Nanobody design against a molybdopterin synthase sulfur carrier subunit

The target is the molybdopterin synthase sulfur carrier subunit from a BD1-7 clade bacterium.

Target sequence: MIRVLFFAKLREDLGVESLDIGFDSDIQSIHDIIARIRDQRGNDFADNITADGIVTALNHQIVKGNLPVNDGDEVAFFPPVSGG

Starting nanobody, numbered sequentially along the chain: EVQLVESGGGVVQPGGSLRLSCAASGSTFTLIAAAWYRQAPGKQRELVALIFSTGSTISADSVKGRFTISRVNAKDTVYLQMNSLRPEDTALYYCYMFRRGGGSVKDYWGQGTLVTVSS

Here is the predicted structure of the unmutated complex.
């Protein structure tokens, strides 16, 4: 399983604090995780986690680009927060 | 109910240093992550630095090498050490904590502490 966390306003807007994504042959990278989330939760959900200003972390480290993932990894999405 | 209390803001000259503190009170929740955000006049709030309960940290490129986030487990307190301050660092700085307890997670925001960098 790969655990996906949503922080701050992103958690409130999505109504979900975390998701568990099954690690299978179709999941090899961060973009694959996002595609699975889009398939399971819809375009609005996925667009929120890919919007400009979203910070992505892999195993508690900020990352850029489509990095590979392994079973047991944790992916976190942090929004820029406006207004509190 | 958890309250976050920021302190340490103030007026400093360019090149100066400040240390911001954020203390949580009244909580039985376990800290997952804490962060400092800032908002300058007319701009959107931006992430400055984040620390996970594991001790791993993330910093914005604009402050990398100048600001250091840290925490003290026993006091449930998060710090932001700000060195080599510049006028563009002038902003209201907010503490944020993301905590786990009772099978759920909650996030908390402070009211902010003002940092002004000017001669």
């Amino acid at each position: 399983m790969i655990r996906v966390l949503f922080f701050a306003k992103l958690r409130e807007d999505l109504g979900v604090e975390s998701l568990d994504i099954g690690f299978d042959s179709d999941i090899q990278s961060i973009h694959d995780i996002i595609a699975r989330i889009r398939d399971q939760r819809g375009n609005d959900f996925a667009d929120n986690i890919t919007a400009d200003g979203i910070v992505t972390a892999l195993n508690h480290q900020i990352v850029k680009g489509n990095l590979p993932v392994n079973d047991g990894d944790e992916v976190a999405f942090f929004p820029p927060v406006s207004g509190g | 109910e958890v309250q976050l209390v920021e302190s340490g803001g103030g007026v400093v000259q360019p090149g100066g240093s400040l240390r911001l503190s954020c203390a949580a009170s009244g909580s039985t929740f376990t800290l997952i992550a804490a962060a400092w955000y800032r908002q300058a006049p007319g701009k959107q709030r931006e992430l400055v630095a984040l620390i996970f309960s594991t001790g791993s940290t993330i910093s914005a490129d604009s402050v990398k090498g100048r600001f250091t986030i840290s925490r003290v487990n026993a006091k449930d307190t998060v710090y932001l050490q700000m060195n080599s301050l510049r006028p563009e660092d002038t902003a209201l700085y907010y503490c944020y904590m993301f905590r786990r307890g009772g099978g759920s997670v909650k996030d908390y925001w402070g009211q902010g502490t003002l940092v002004t960098v000017s001669s």

All structures and binding effects described here are computed predictions, not laboratory measurements.

1. Q: What is the effect of T to S at position 57, in the binder's CDR2? A: The change is predicted to stabilize the complex. The starting design has no reliable placement on the target, whereas this variant settles with S57 just brushing target I62. Serine keeps the hydroxyl and drops a methyl group, but so slight a contact does not explain the gain. This variant becomes the parent sequence, the best so far and the basis for the next step.

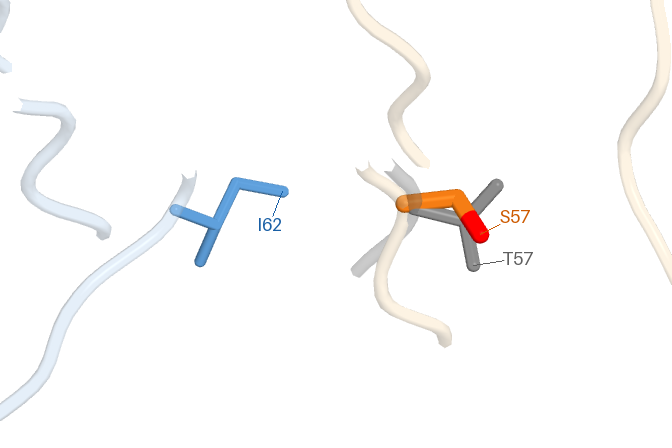
T to S at position 57 near target I62, with the old binder laid onto the new pose, the old side chain gray, the new one orange and target residues blue. These views use one predicted model apiece and draw its polar contacts as dashes; only those that persist from model to model count as bonds in the text.

2. Q: How does V to D at position 105, in CDR3, affect binding? A: The variant is predicted to bind better. The valine only grazes target R11 and E17, while the aspartate forms a salt bridge with R3 on a target strand. An acidic group probably makes better use of this charged neighborhood than a hydrophobic one. D105 is carried forward.

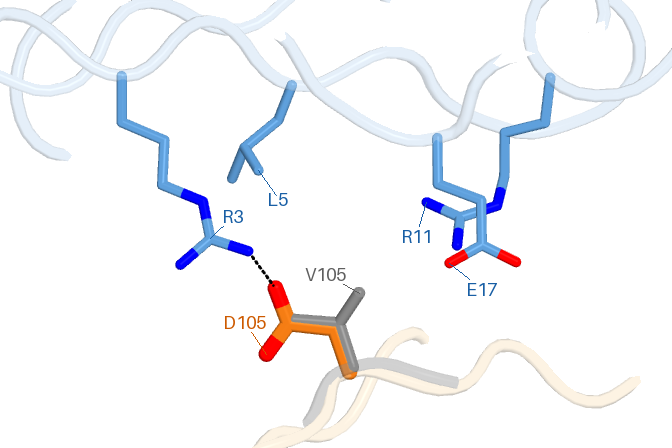
V to D at position 105, with target R3, L5, R11 and E17.

3. Q: What follows from I to N at position 32, in CDR1? A: It is predicted to destabilize the complex greatly. The isoleucine rests against H60 in a target loop, which the asparagine hardly reaches, and binder Y96 also loses contact with target F78. A polar amide seems a poor substitute for a nonpolar surface against the histidine ring. I32 stays.

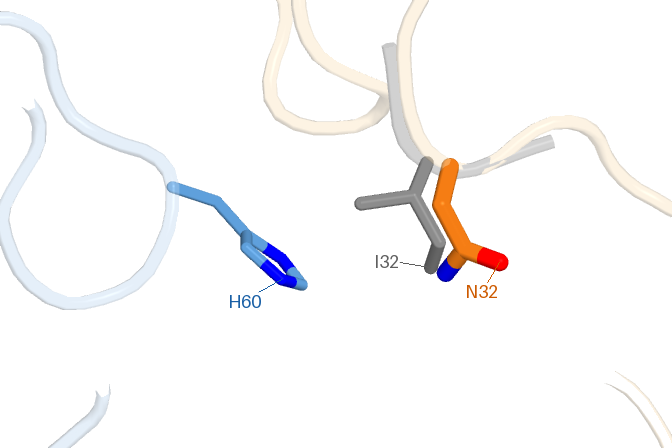
I to N at position 32, beside target H60.

4. Q: What does Y to I at position 96, in CDR3, do? A: Binding is predicted to be far worse. The tyrosine lies against target F7, A8 and F78 and hydrogen-bonds to the backbone of A8. With isoleucine, the model finds no dependable arrangement of the complex. Isoleucine has neither a flat ring nor a hydroxyl, and either loss could matter. The parent sequence keeps Y96.

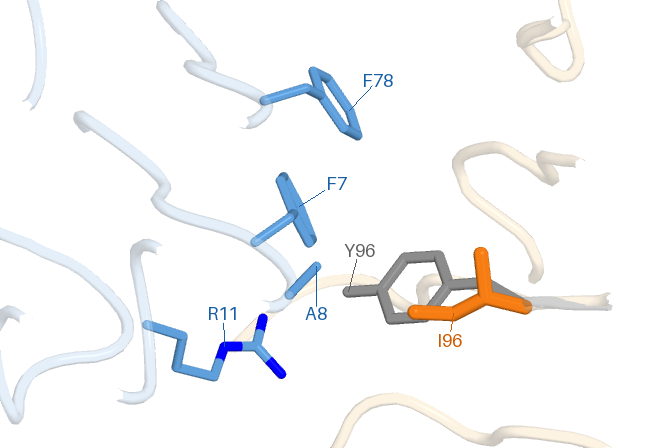
Y to I at position 96, with target F7, A8, R11 and F78.

5. Q: What happens with T to L at position 54 and S to Y at position 57 in CDR2, plus R to N at position 100 and D to T at position 107 in CDR3? A: Together they are predicted to destabilize the complex severely, leaving its pose uncertain. In the parent sequence, T54 hydrogen-bonds to target Q61 and the H60 backbone, while S57 skims I62. Binder R100 forms a salt bridge with target E74, despite the like charge of nearby R3, and binder D107 forms one with target R11. The changes remove a hydroxyl and both charges and add bulk at 57, so no single cause can be identified. None is kept.

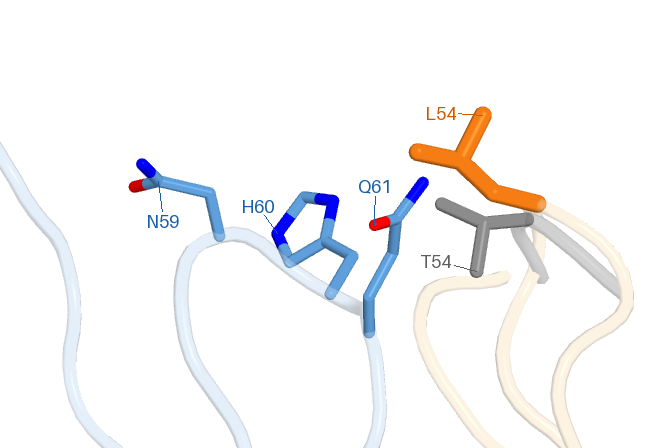
T to L at position 54, with target N59, H60 and Q61.

6. Q: How does I to V at position 58, in CDR2, fare? A: Predicted binding is about the same. Both side chains sit against target V55 and I62, so the extra carbon of isoleucine appears unnecessary for this hydrophobic contact. The parent sequence retains I58.

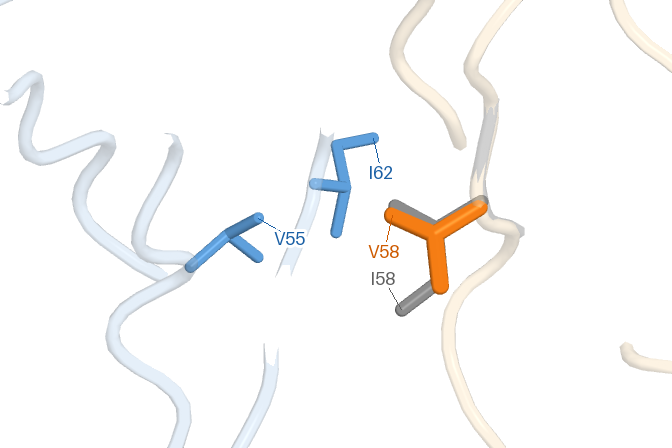
I to V at position 58, beside target V55 and I62.

7. Q: What is the result of S to D at position 53, in CDR2? A: This variant is predicted to bind better. Where the serine makes only glancing contact with target H60, the aspartate forms a hydrogen bond. Its carboxylate reaches farther and is a good acceptor, which plausibly suits the histidine. D53 joins the parent sequence.

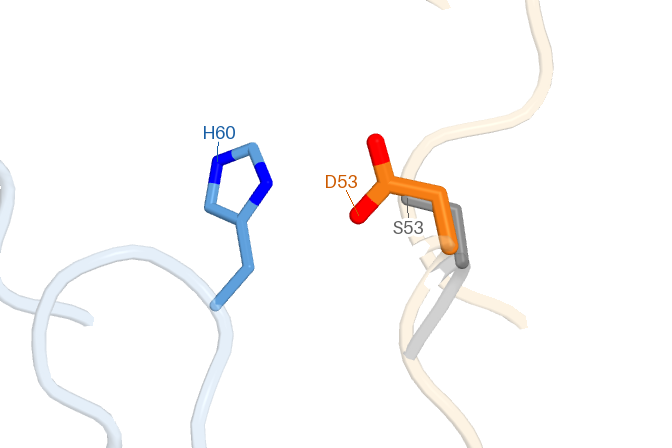
S to D at position 53, beside target H60.

8. Q: What does I to L at position 32, in CDR1, do to the complex? A: Its predicted stability is essentially unchanged. Leucine keeps the contact with target H60 and also reaches F7, without a clear benefit. Taken with step 3, this suggests that a nonpolar side chain of this size matters more than where it branches. I32 remains in the parent sequence.

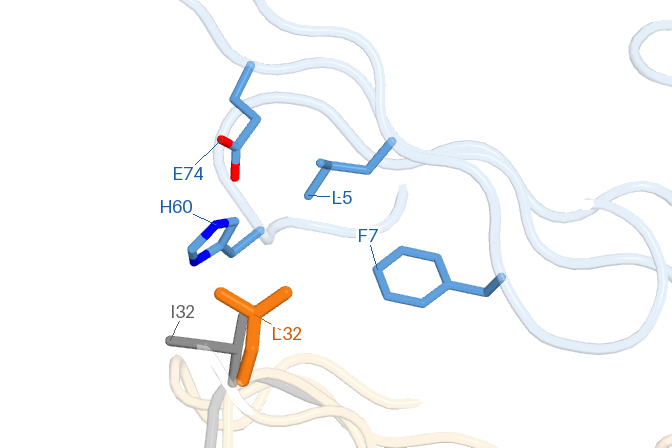
I to L at position 32, with target L5, F7, H60 and E74.

9. Q: What comes of T to S at position 54 and S to Y at position 56 in CDR2, with F to Y at position 98 and D to G at position 107 in CDR3? A: The combination is predicted to bind far worse, and it cannot be placed with confidence. In the parent sequence, T54 and S56 hold the target loop from H60 to I62, with S56 hydrogen-bonded to the I62 backbone. Binder F98 covers target L5 and F7, and D107 pairs with target R11. Crowding at 56 or the lost salt bridge could be responsible, but neither is tested alone. All four changes are discarded.

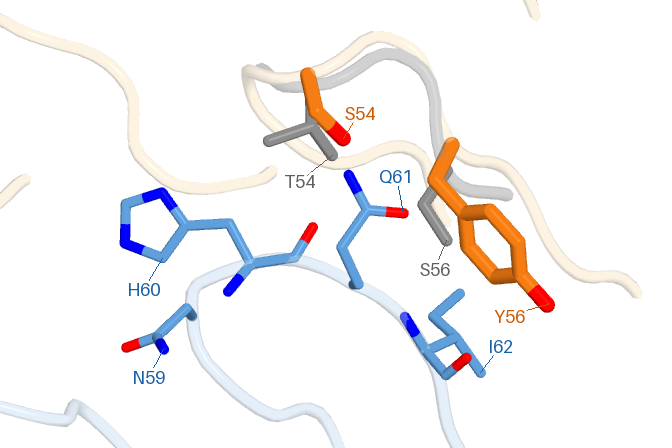
S to Y at position 56 and T to S at position 54, with the variant laid onto the earlier design's pose beside target N59, H60, Q61 and I62.

10. Q: How does F to M at position 98, in CDR3, affect the complex? A: It is predicted to leave stability about where it was. The phenylalanine contacts target L5 and F7, while the flexible methionine contacts F7 and the helix residue R11. Binder A33 gains contact with target F7, binder F52 with target A76, and D105 gains a backbone hydrogen bond to target R11. These additions may simply offset the lost ring. The parent sequence keeps F98.

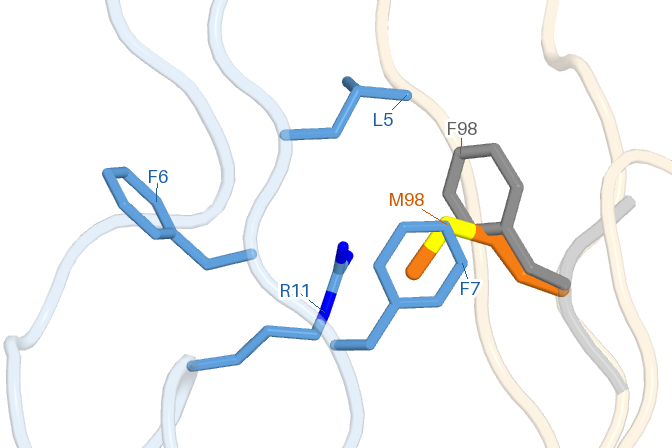
F to M at position 98, with target L5, F6, F7 and R11.

11. Q: What is the effect of A to V at position 35, in CDR1? A: The variant is predicted to bind about as well as the parent sequence. The alanine has no consistent target contact. The larger valine reaches target F78, but binder Y96 loses its own contact with that ring, so one hydrophobic contact appears to replace another. A35 stays.

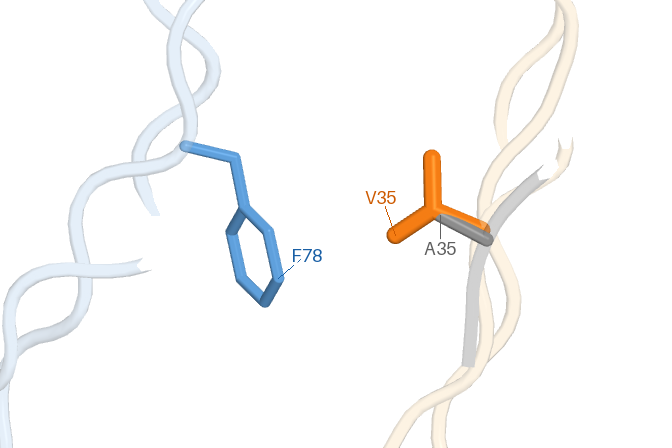
A to V at position 35, beside target F78.

12. Q: What happens with Y to W at position 96, in CDR3? A: The change is predicted to destabilize the complex. Tryptophan still meets target F7 and F78, but gives up both the packing and the backbone hydrogen bond at A8. Binder A33 also loses contact with target F78, and D107 no longer lies against target R11. An aromatic ring seems to preserve only part of what tyrosine supplies, and Y96 is retained.

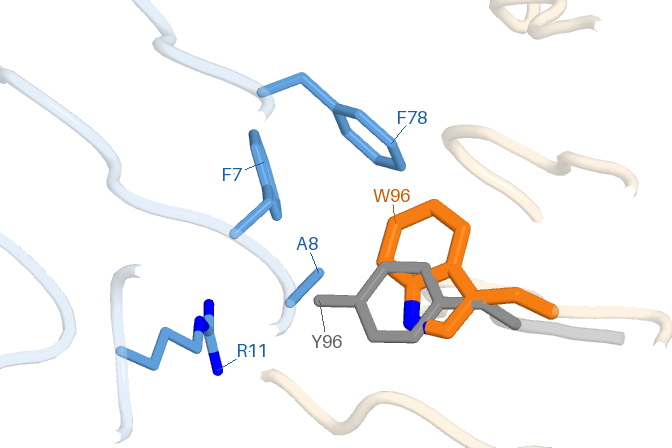
Y to W at position 96, with target F7, A8, R11 and F78.

13. Q: How does R to Y at position 100, in CDR3, fare? A: Little difference in binding is predicted. The arginine forms a salt bridge with target E74 but sits near the positive R3. Tyrosine gives up both the attraction and the repulsion, instead touching and hydrogen-bonding to target H60 and E74, while binder A33 loses contact with target F78. The exchange appears roughly even, so a positive charge seems optional here. R100 stays.

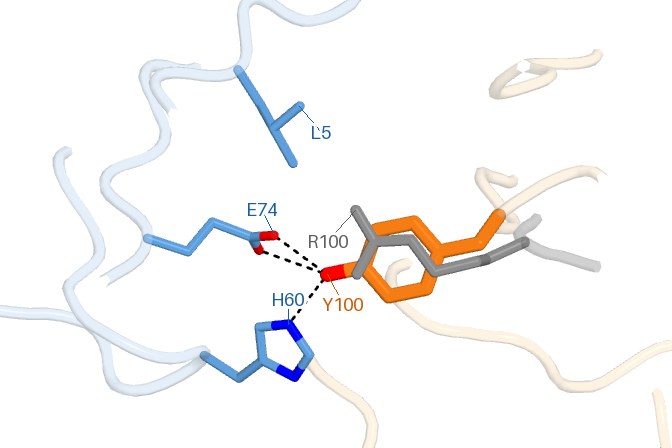
R to Y at position 100, with target L5, H60 and E74.

14. Q: What results from I to L at position 32 in CDR1 and I to D at position 58 in CDR2, with F to M at position 98 and G to S at position 102 in CDR3? A: The set is predicted to stabilize the complex. L32 adds target F7 to its contact with H60, and M98 trades target L5 for R11 while keeping F7. Binder A33 and F52 also gain contact with F7, and F52 with target A76. D58 gives up the packing against target V55 and only grazes I62, while neither residue at 102 makes a lasting contact. Closer packing around F7 may help, but L32 and M98 are each neutral alone, so no single change earns the credit. All four enter the parent sequence.

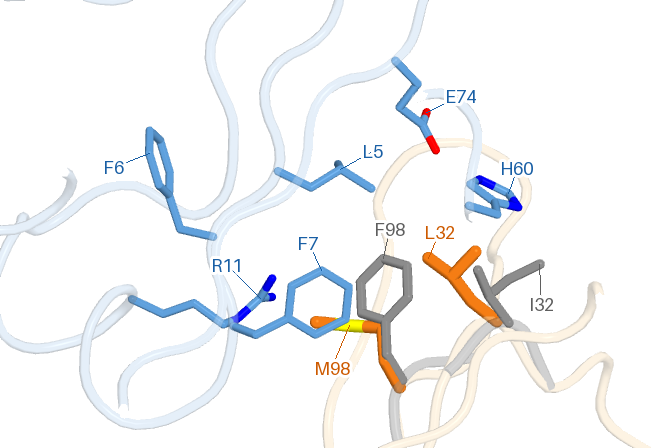
F to M at position 98 and I to L at position 32, with target L5, F6, F7, R11, H60 and E74.

15. Q: What follows from L to V at position 32 in CDR1, with Y to I at position 96, M to W at position 98 and S to Y at position 104 in CDR3? A: Much worse binding is predicted. V32 keeps target H60 but loses F7, and I96 keeps none of the tyrosine's contacts. W98 meets target F7 and F78 instead of F7 and R11, and Y104 loses the serine's faint contact with target E17. Elsewhere contacts shift: binder Y37 moves from target A8 to V81, and D58 gains a salt bridge with target K64. Step 4 makes I96 a likely contributor, though the other changes are not isolated. The parent sequence stands.

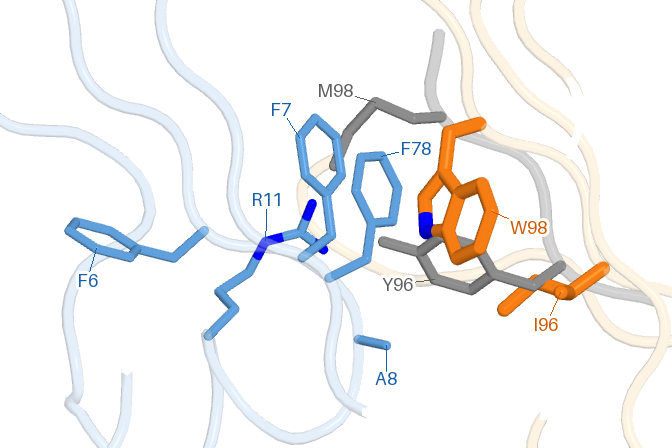
M to W at position 98 and Y to I at position 96, with target F6, F7, A8, R11 and F78.

16. Q: What does F to L at position 52, in CDR2, do? A: It is predicted to destabilize the complex sharply. The phenylalanine nestles among target F7, A57, A76 and F78 on the strands and H60 and I62 in a loop. With leucine, no trustworthy pose emerges. Although also hydrophobic, leucine probably lacks the size and flat face to fill this site. F52 is kept.

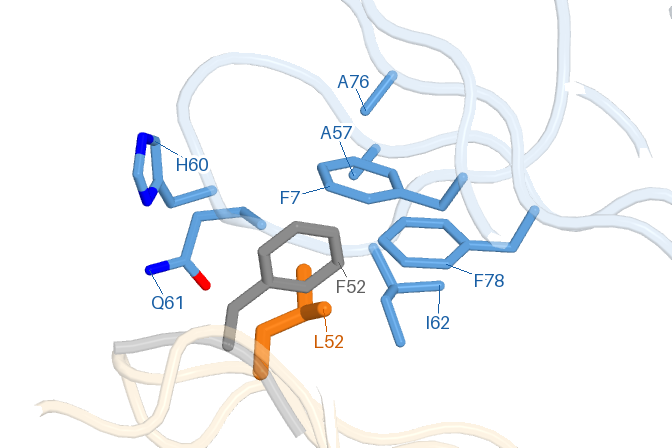
F to L at position 52, with target F7, A57, H60, Q61, I62, A76 and F78.

17. Q: How does Y to F at position 96, in CDR3, affect binding? A: The variant is predicted to bind far worse. Without the hydroxyl, the hydrogen bond to the target's A8 backbone disappears, and the ring touches only F7, losing A8 and F78. Binder D58 gains packing with target I62, but binder A33, Y37 and Q44 lose contact with target F7, A8 and V81, respectively. The hydroxyl probably fixes the ring in place and steadies its surroundings. Y96 stays.

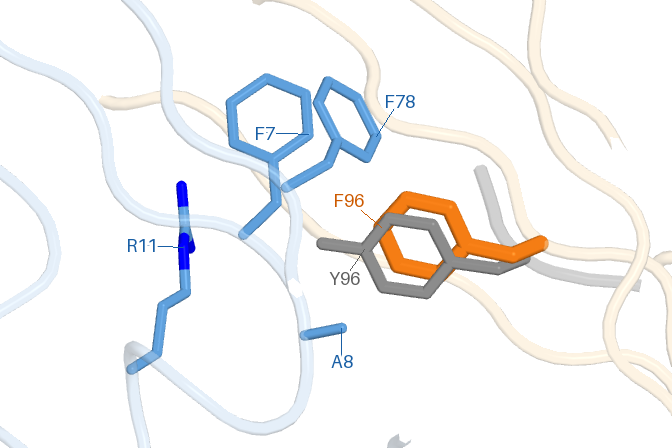
Y to F at position 96, with target F7, A8, R11 and F78.

18. Q: What is the result of A to K at position 35, in CDR1? A: A large destabilization is predicted, and the pose becomes unreliable. The alanine sits just within reach of target F78. Since valine is tolerated in step 11, the likely problem is fitting a long, charged side chain beside this hydrophobic surface. The parent sequence keeps A35.

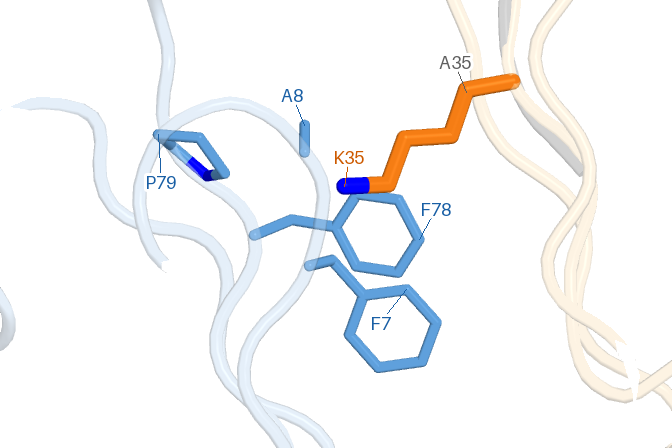
A to K at position 35, with the variant laid onto the earlier design's pose beside target F7, A8, F78 and P79.

The best design overall comes from step 14 and carries L32, D53, S57, D58, M98, S102 and D105. It is predicted to bind far better than the starting nanobody, with a confidently modelled interface.

Final sequence: EVQLVESGGGVVQPGGSLRLSCAASGSTFTLLAAAWYRQAPGKQRELVALIFDTGSSDSADSVKGRFTISRVNAKDTVYLQMNSLRPEDTALYYCYMMRRGSGSDKDYWGQGTLVTVSS

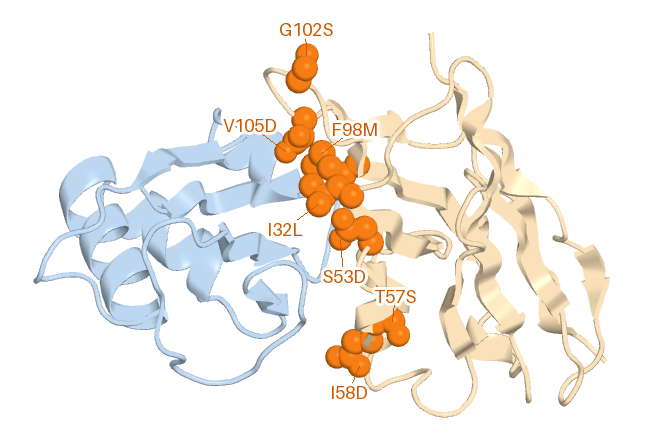
The whole final complex, with the target pale blue, the binder pale orange and side chains that differ from the start as orange spheres.

The predictions favor a binder that covers the target's hydrophobic surface around F7 and F78. Phenylalanine at binder position 52 and tyrosine at 96 carry this contact, with the tyrosine also bonding to the target's A8 backbone. Around them, the favored side chains are nonpolar: leucine or isoleucine at 32, methionine or phenylalanine at 98, and a small residue at 35. Binder A33 and L50 add to this packing, while framework residues Y37, Q44, R45, L47 and W109 line the target's tail from P79 to G83, although none of these is varied.

At the edges, the predictions favor polar partners. Binder D53 hydrogen-bonds to target H60, and the small T54 and S56 bond to the loop from H60 to I62. Serine is preferred to threonine at 57. Aspartate is favored over valine at 105, though in the final model it makes a backbone hydrogen bond to target R11 in place of the earlier salt bridge with R3. Binder D107 also pairs with R11, and either arginine or tyrosine at 100 can engage target E74. Positions 54, 56 and 107 are changed only in combinations, so their individual needs are less certain.

The changes the predictions argue against are replacing Y96, even with another aromatic residue, shrinking F52 to leucine, and placing asparagine at 32 or lysine at 35.